# Mutating a minibinder against a Solirubrobacter cyclophilin-type protein

The surface this binder covers is an exposed β-strand, together with parts of the neighboring strands and nearby loops. It belongs to a PPIase cyclophilin-type domain-containing protein from Solirubrobacter, and the sequence shown may be a single domain of it. All structures and binding effects described here are inferred by computation, not observed in experiments.

Target sequence: MRSKILAGLTAVVAAATIAAPAHAATTATTATVSAGKCKVRYSDDTGKRFTYAQCVINVSDLAAGQTVKVNYESNLKTFNPHSEIGPFRGQTGTVGFSNVDGQGPADLTQAIQIAFKNQSVAQIKKQLKVTLSSPTKGVVVSNAVATA

Starting binder, 71 residues: DDARRLIVDVTLFQVVRDGRPRRYVQLRLRRADGTVLDESDLVPYDRSHDEVRRLARRAGVPAPPYDLPPQ

A model of the two together, with the target as the first chain:
């Protein structure tokens, strides 16, 4: 038996804030950010040779109207193989997810791309850790470390 | 060491629009010393170039280099 309606209202509180009806949306769900896998690749296109990783970052149960951010940090030094601002991100940064126009909870995914100078695919696969931290208040981080 | 140098921070977003995820950005115009001059709303990824110019104009500074590739 689930908590009754009153618990949903007053328990916009942790104890009774489980998967209740769509009212008090946060009572039943907490958005969760998680690290996925990093796919490590070698680029030899255009004569610029470098290793890069595509590291997945996910959010689940992002409530309608909710926006979240999370920081990431690579343990390995990165570089930018392109112009000053391009598709590759720095060693640290922020990504976000927003469900402001959604009708219900959403699961969203994206990937960051980070590049490494003078390191092989094998070295990066063995050593790379991308750590998530400092999520938007009230958001949980599960599986905070992305690896290859 | 140029603490006054202008920097654009880019936060990549996935935003639900019309029931589908779409790429947006939030831009922060700041100086290298950390002073934030302005920060955008979420704008579509393909409008980010125009948004950098708008932020710089509003802050009374020259537009810094900004070159996100097309999707």

The binder's first strand pairs with the target through backbone hydrogen bonds to Gly96 and Ser98, while a binder loop rests against target Ile85, Gly86 and Pro87. Each mutant is made from, and compared with, the current lead, which at first is the starting design.

## R17S

Binder Arg17, in the first strand, packs against target Asp101 and forms a salt bridge with it. What happens with serine there?

Prediction: The modelled interface deteriorates, and the mutant has no reliable pose. Serine is short and uncharged, so losing the charge pair is the likely cause. Arg17 stays.

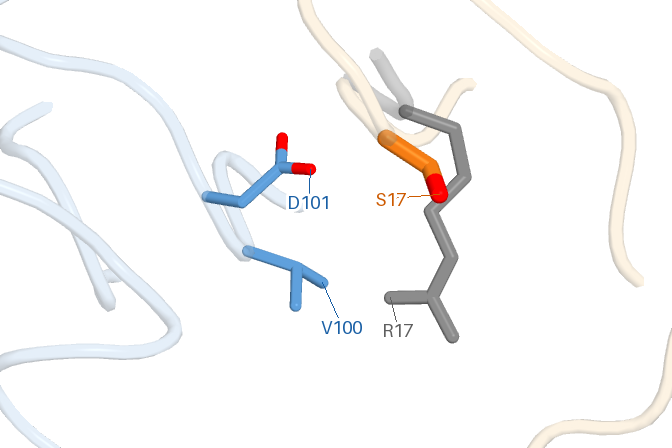
R17S beside target Val100 and Asp101, with the old side chain in gray, the new one in orange and target residues in blue. The close-ups each come from a single predicted structure, whose polar contacts are dashed; the text follows the consensus of the predictions, so the two can differ.

## V15I

Binder Val15, in the same strand, rests on target Ser98. How does the slightly longer isoleucine compare?

Prediction: Predicted binding is weaker, and the binder's placement becomes uncertain. Both residues suit a strand, so the extra methyl group may simply fit poorly here. Valine is kept.

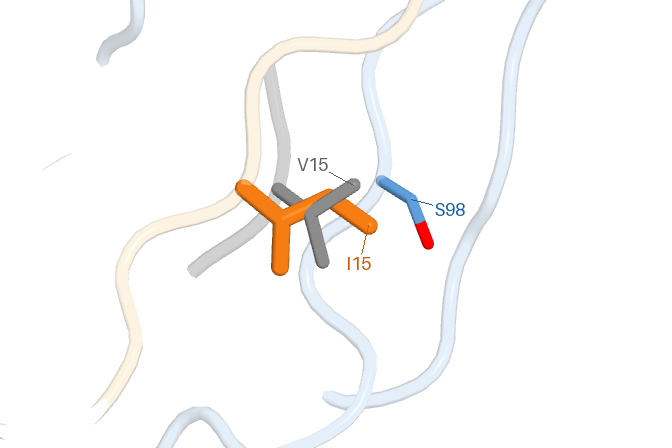
V15I next to target Ser98.

## L68I

Binder loop residue Leu68 packs against target Ile85 and Gly86. What does its isomer, isoleucine, do?

Prediction: Predicted binding is essentially unchanged. Ile68 only grazes Ile85, Gly86 and Pro87. Binder Leu12 loses its packing on Arg89 and Pro69 its packing on Gly86, while Gln14 picks up target Leu108. Close packing by residue 68 seems dispensable, and the current lead stands.

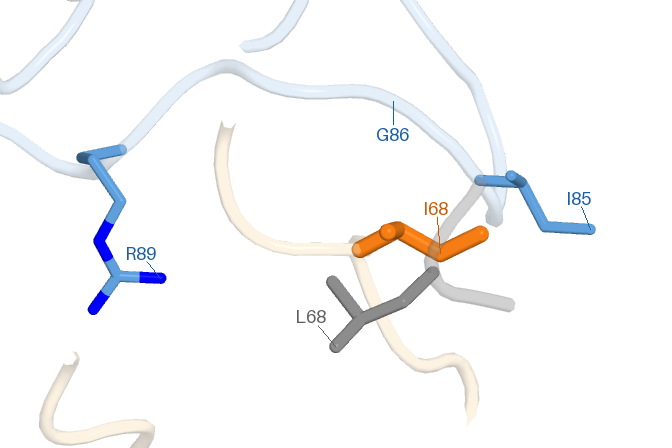
L68I with target Ile85, Gly86 and Arg89.

## T11Y

Binder Thr11, in the first strand, lies against target Thr94 and Val95. What if it becomes tyrosine?

Prediction: The mutant is predicted to bind far worse, with no dependable pose. A large aromatic ring plausibly crowds the place where the strands meet, which compact threonine does not. The mutation is dropped.

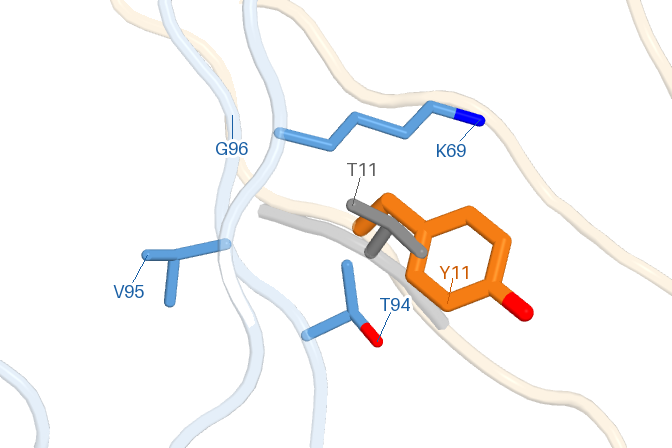
T11Y among target Lys69, Thr94, Val95 and Gly96.

## L42V

Leu42, in a binder loop, only brushes target Ser98. What is the effect of shortening it to valine?

Prediction: Predicted binding is reduced, and the pose is in doubt. So faint a contact does not explain this; leucine may instead support the binder's own structure. It is retained.

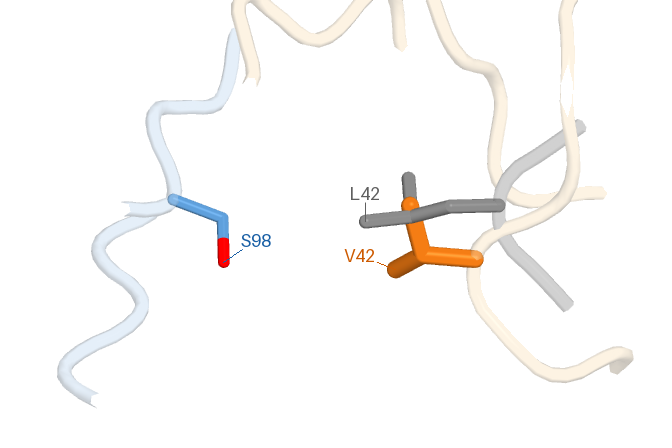
L42V near target Ser98.

## V16R

Binder Val16 makes a backbone hydrogen bond with target Ser98 and packs on Asn99 and Leu108. How does arginine fare in this strand position?

Prediction: The modelled interface improves greatly, and this mutant becomes the current lead. Arg16 keeps valine's contacts, adds a backbone hydrogen bond with Val100, packs on Asp101 and Ala106, and forms a salt bridge with Asp101. Binder Arg17 gives up Asp101 and joins Val15 in packing on Val100, while Asp18 gains a backbone hydrogen bond to Asp101. Arginine probably suits the site because its hydrocarbon stem covers Leu108 while its charged tip reaches the acid, helping the strands pair over a longer stretch.

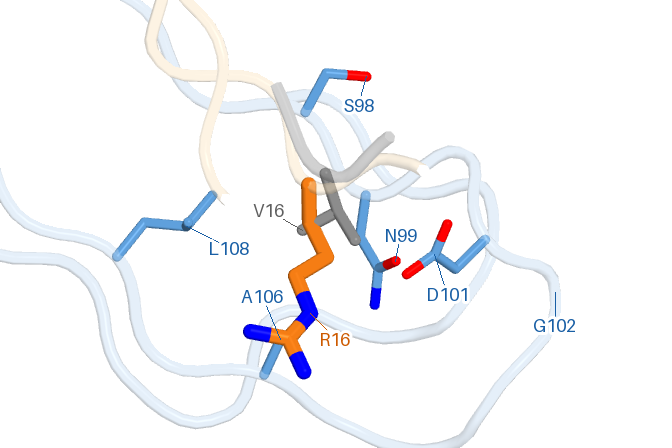
V16R with target Ser98, Asn99, Asp101, Ala106 and Leu108.

## R16E and D67E

Binder Arg16 bridges to target Asp101 and packs on Asn99, Ala106 and Leu108, while loop residue Asp67 skims target Asn80, Glu84, Ile85 and Gly86. What if both become glutamate?

Prediction: Predicted binding is much weaker, and no trustworthy pose emerges. Putting a negative charge opposite Asp101 is the likelier cause, although the two mutations are not tested separately. Neither is kept.

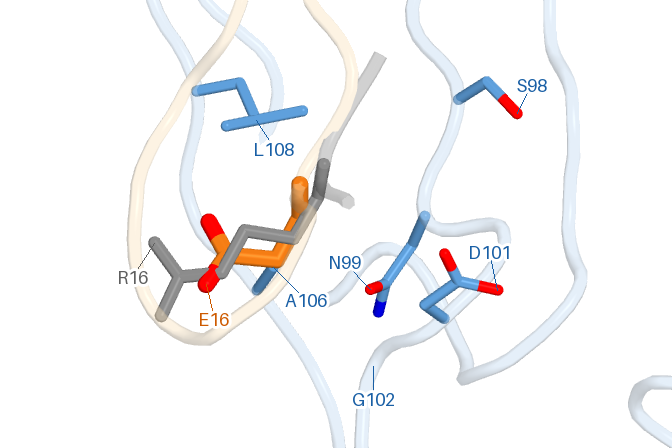
R16E with target Ser98, Asn99, Asp101, Ala106 and Leu108.

## F13W

From the first strand, binder Phe13 covers target Thr67, Lys69, Gly96 and Phe97. How does tryptophan compare?

Prediction: This mutant is predicted to bind worse. Trp13 touches the same residues plus Ser98, but binder Gln26 loses its hydrogen bond to Lys69, and Arg16 no longer packs on Asp101. The larger ring may unsettle its neighbors more than its added contact is worth. Phenylalanine remains.

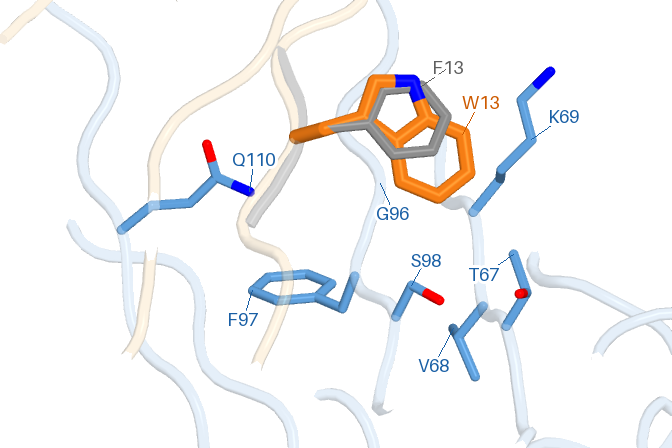
F13W with target Thr67, Lys69, Gly96, Phe97 and Ser98, the old binder overlaid on the new pose.

## P21K

Pro21, in the binder's second strand, makes only glancing contact with target Leu108. What does lysine do there?

Prediction: The modelled interface deteriorates. Lys21 packs on Leu108 and hydrogen-bonds to the backbone of target Asp107, but binder Val15 loses Val100. Proline's rigidity may help shape this end of the binder, and it stays.

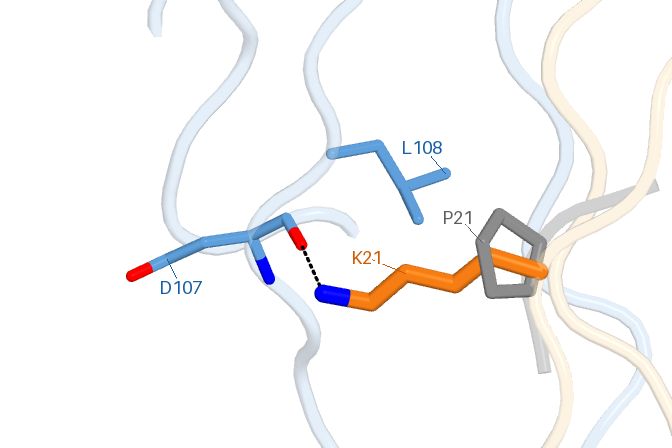
P21K beside target Asp107 and Leu108.

## V10I

Binder Val10, in the first strand, lightly touches target Arg89 and Thr94. What follows from a change to isoleucine?

Prediction: Predicted binding is about the same. Ile10 also reaches Ile85, but all its contacts are faint, which probably explains the lack of effect. The current lead keeps valine.

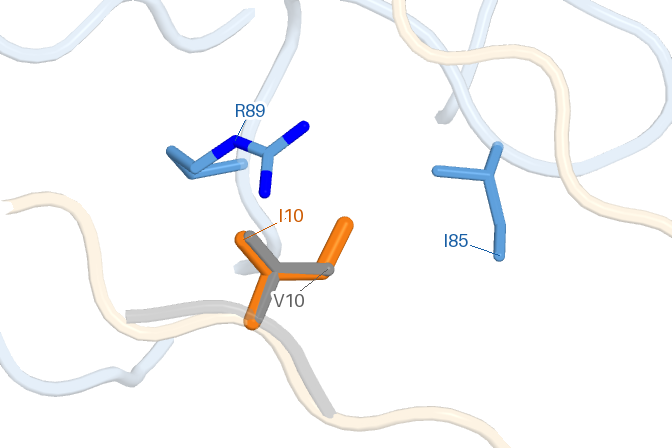
V10I near target Ile85 and Arg89, the old binder overlaid on the new pose.

## L12Q

In the current lead, binder Leu12 engages the target through backbone hydrogen bonding with Gly96. What happens with glutamine in its place?

Prediction: Predicted binding is stronger, and the mutation is carried forward. Gln12 preserves the strand pairing, packs on target Arg89 and Val95, and hydrogen-bonds to Gln110 and the backbone of Ala111. Binder Val10 gains packing on Arg89 and Val52 on Ile85, although Arg16 loses its packing on Asp101 and Pro69 on Gly86. The amide appears to satisfy polar groups that leucine cannot bond with.

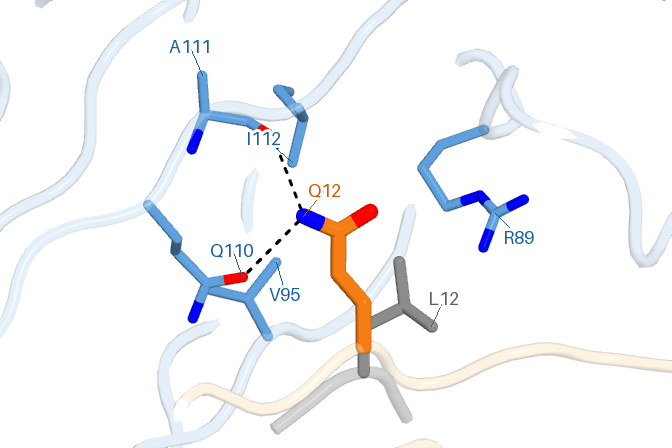
L12Q among target Arg89, Val95, Gln110, Ala111 and Ile112.

## Q12A and D18G

Binder Gln12 packs on target Arg89 and Val95 and bonds to Gln110 and Ala111. Loop residue Asp18 has a backbone hydrogen bond to target Asp101, with their negative charges close together. What if they become alanine and glycine, respectively?

Prediction: Predicted binding is sharply reduced, so the current lead stands. Ala12 retains only the backbone pairing with Gly96. Gly18 keeps its bond to Asp101 without the like charge, while binder Val10 loses Arg89 and Val52 loses Ile85. Removing glutamine's contacts is a plausible cause, but a more flexible loop could also contribute.

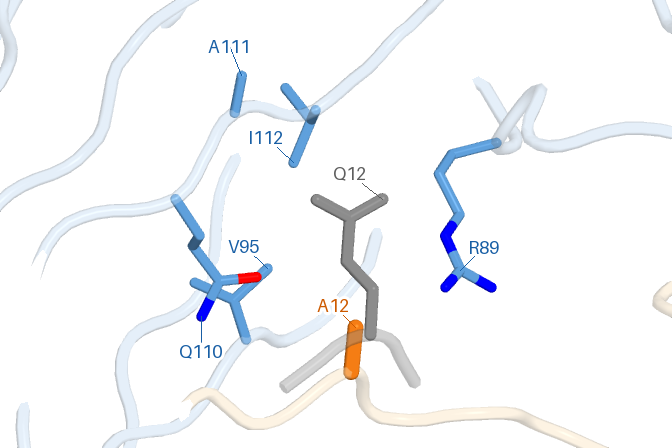
Q12A among target Arg89, Val95, Gln110, Ala111 and Ile112.

## V15A

Binder Val15 now packs on both Ser98 and Val100 of the target. How does alanine fare?

Prediction: The modelled interface deteriorates severely, and valine stays. Ala15 touches Ser98 but misses Val100. Binder Gln14 gains a hydrogen bond to the backbone of Thr109, but Val10 and Gln12 both lose Arg89, and Gln12 also loses Val95. With isoleucine having fared worse earlier, this site seems to favor valine's intermediate size.

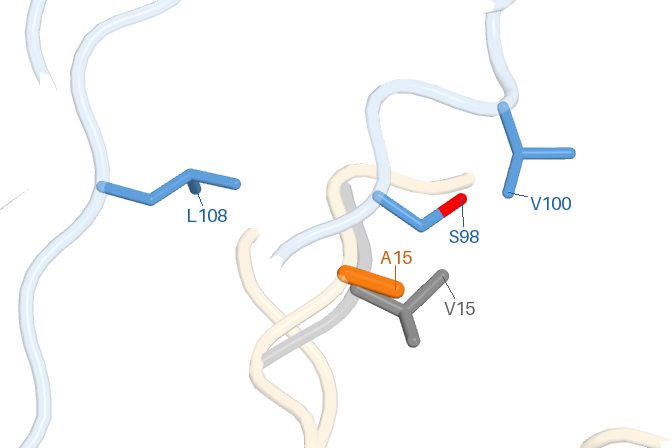
V15A with target Ser98, Val100 and Leu108.

## L42R

Binder Leu42 has no lasting contact with the target in the current lead. What does arginine do in this loop?

Prediction: The mutant is predicted to bind much worse and is set aside. Arg42 hydrogen-bonds to target Ser98, but binder Val10 and Gln12 lose Arg89, and Val52 loses Ile85. Like the valine result, this suggests that leucine matters indirectly, perhaps through packing within the binder.

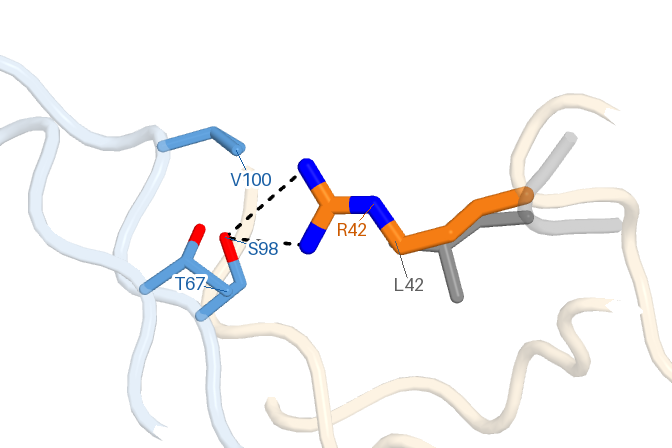
L42R near target Thr67, Ser98 and Val100.

## Q12H and F13Y

Binder Gln12 bonds to target Gln110 and Ala111, and its neighbor Phe13 lies over Thr67, Lys69, Gly96 and Phe97. What happens with histidine at 12 and tyrosine at 13?

Prediction: Predicted binding is weaker, and neither mutation is adopted. The binder shifts position. His12 keeps Arg89 and the Gly96 pairing but loses Val95, Gln110 and Ala111, while Tyr13 matches phenylalanine's contacts. Binder Val10 lets go of Ile85 and Arg89, and Val52 of Ile85. The lost hydrogen bonds point toward histidine, though tyrosine's share is unknown.

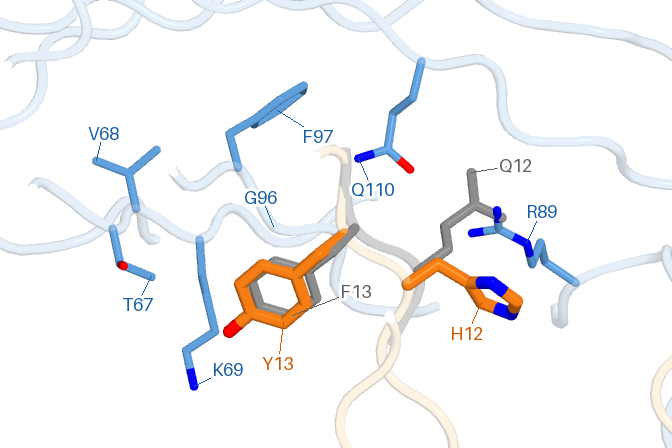
Q12H and F13Y with target Thr67, Lys69, Arg89, Gly96, Phe97 and Gln110.

## R28V and S48R

Arg28, in the binder's second strand, has no consistent target contact, and Ser48, in its helix, just grazes target Ile85. What if Arg28 becomes valine and Ser48 arginine?

Prediction: Predicted binding is improved, and both mutations enter the current lead. Val28 likewise makes no consistent contact. Arg48 packs on Ile85 and hydrogen-bonds to its backbone, and binder Tyr66 gains a hydrogen bond to target Glu84. Arginine's reach may secure this target loop, while valine could stabilize the binder's strand; neither can be credited alone.

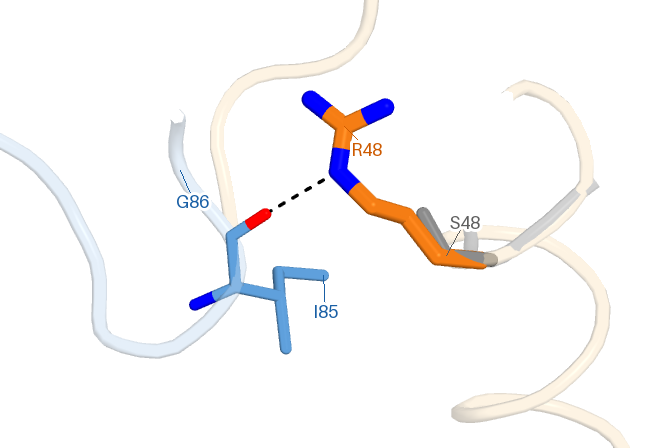
S48R beside target Ile85 and Gly86, the old binder overlaid on the new pose.

## Q14I

Binder Gln14 pairs through its backbone with target Gly96 and Ser98 and packs on Phe97 and Gln110. How does isoleucine compare?

Prediction: Predicted binding holds roughly level. Ile14 keeps these contacts and adds Leu108, while binder Gln12 loses Val95. The backbone probably does much of the work here, leaving some freedom in the side chain. Glutamine is retained.

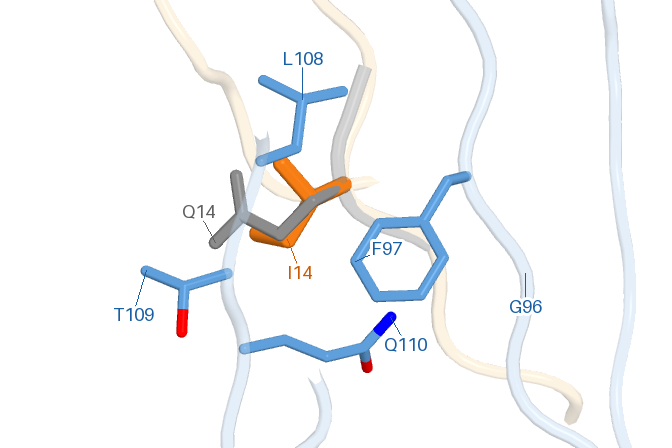
Q14I with target Gly96, Phe97, Leu108, Thr109 and Gln110.

## D18E and Y24R

Binder Asp18 has a backbone hydrogen bond to target Asp101 and sits near its charge, while Tyr24, in the second strand, has no persistent target contact. What if they become glutamate and arginine, respectively?

Prediction: The modelled interface deteriorates, and both mutations are dropped. Glu18 keeps the backbone bond without the close approach of like charges, and Arg24 also lacks persistent contact. Binder Gln14 gains a bond to the backbone of Thr109, but Gln12 loses Val95, and Tyr66 loses Ser83 and Glu84. The mutated residues' own contacts do not explain the result.

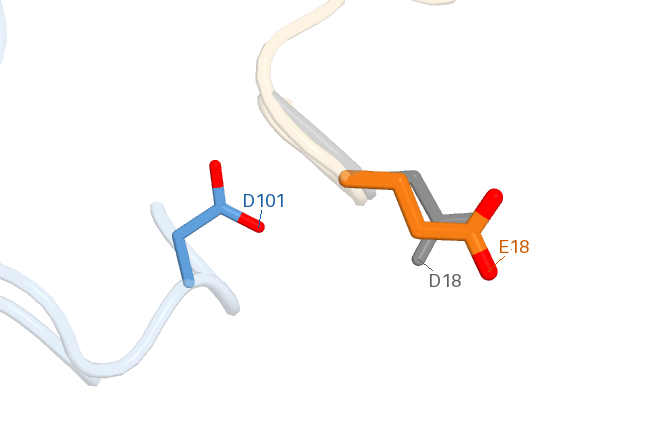
D18E beside target Asp101.

## The resulting design

The best design overall carries L12Q, V16R, R28V and S48R. It is predicted to bind far better than the starting design, and its interface is modelled with confidence.

Final sequence: DDARRLIVDVTQFQVRRDGRPRRYVQLVLRRADGTVLDESDLVPYDRRHDEVRRLARRAGVPAPPYDLPPQ

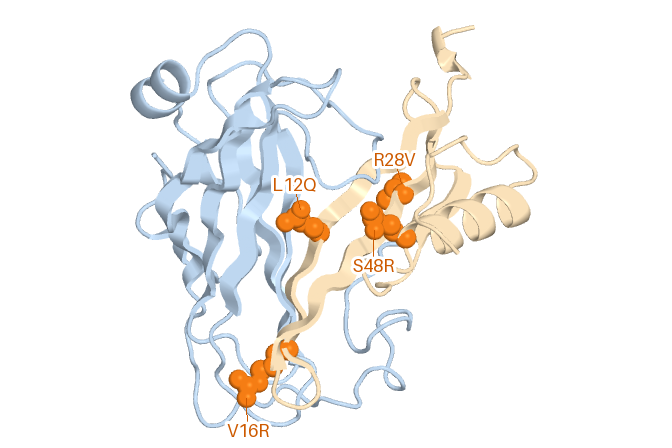
The whole final complex, with the target in pale blue, the binder in pale orange and the side chains that differ from the start as orange spheres.

## What does this target want from a binder?

The predictions favor a strand paired with target Gly96, Ser98 and Val100. Along that binder strand, they favor compact threonine at 11, a glutamine at 12 that can bond to target Gln110 and Ala111, phenylalanine at 13 over target Thr67 and Lys69, and valine at 15. Position 16 benefits most from a long, positive side chain that crosses target Leu108 to reach Asp101. A second patch centers on target Ile85, covered by binder Val8, Val10, Arg48, His49, Val52 and Tyr66, although Arg48 is tested only alongside Val28.

Binder positions 10, 14 and 68 accept isoleucine without predicted gain. The predictions argue against extra bulk at 11 or 13, resizing Val15, replacing Pro21 or Leu42, and leaving target Asp101 without a positive partner. They also argue, from paired mutations only, against an acid at 16 or giving up Gln12. A new hydrogen bond is not enough for better predicted binding when it comes with the loss of packing along the paired strand.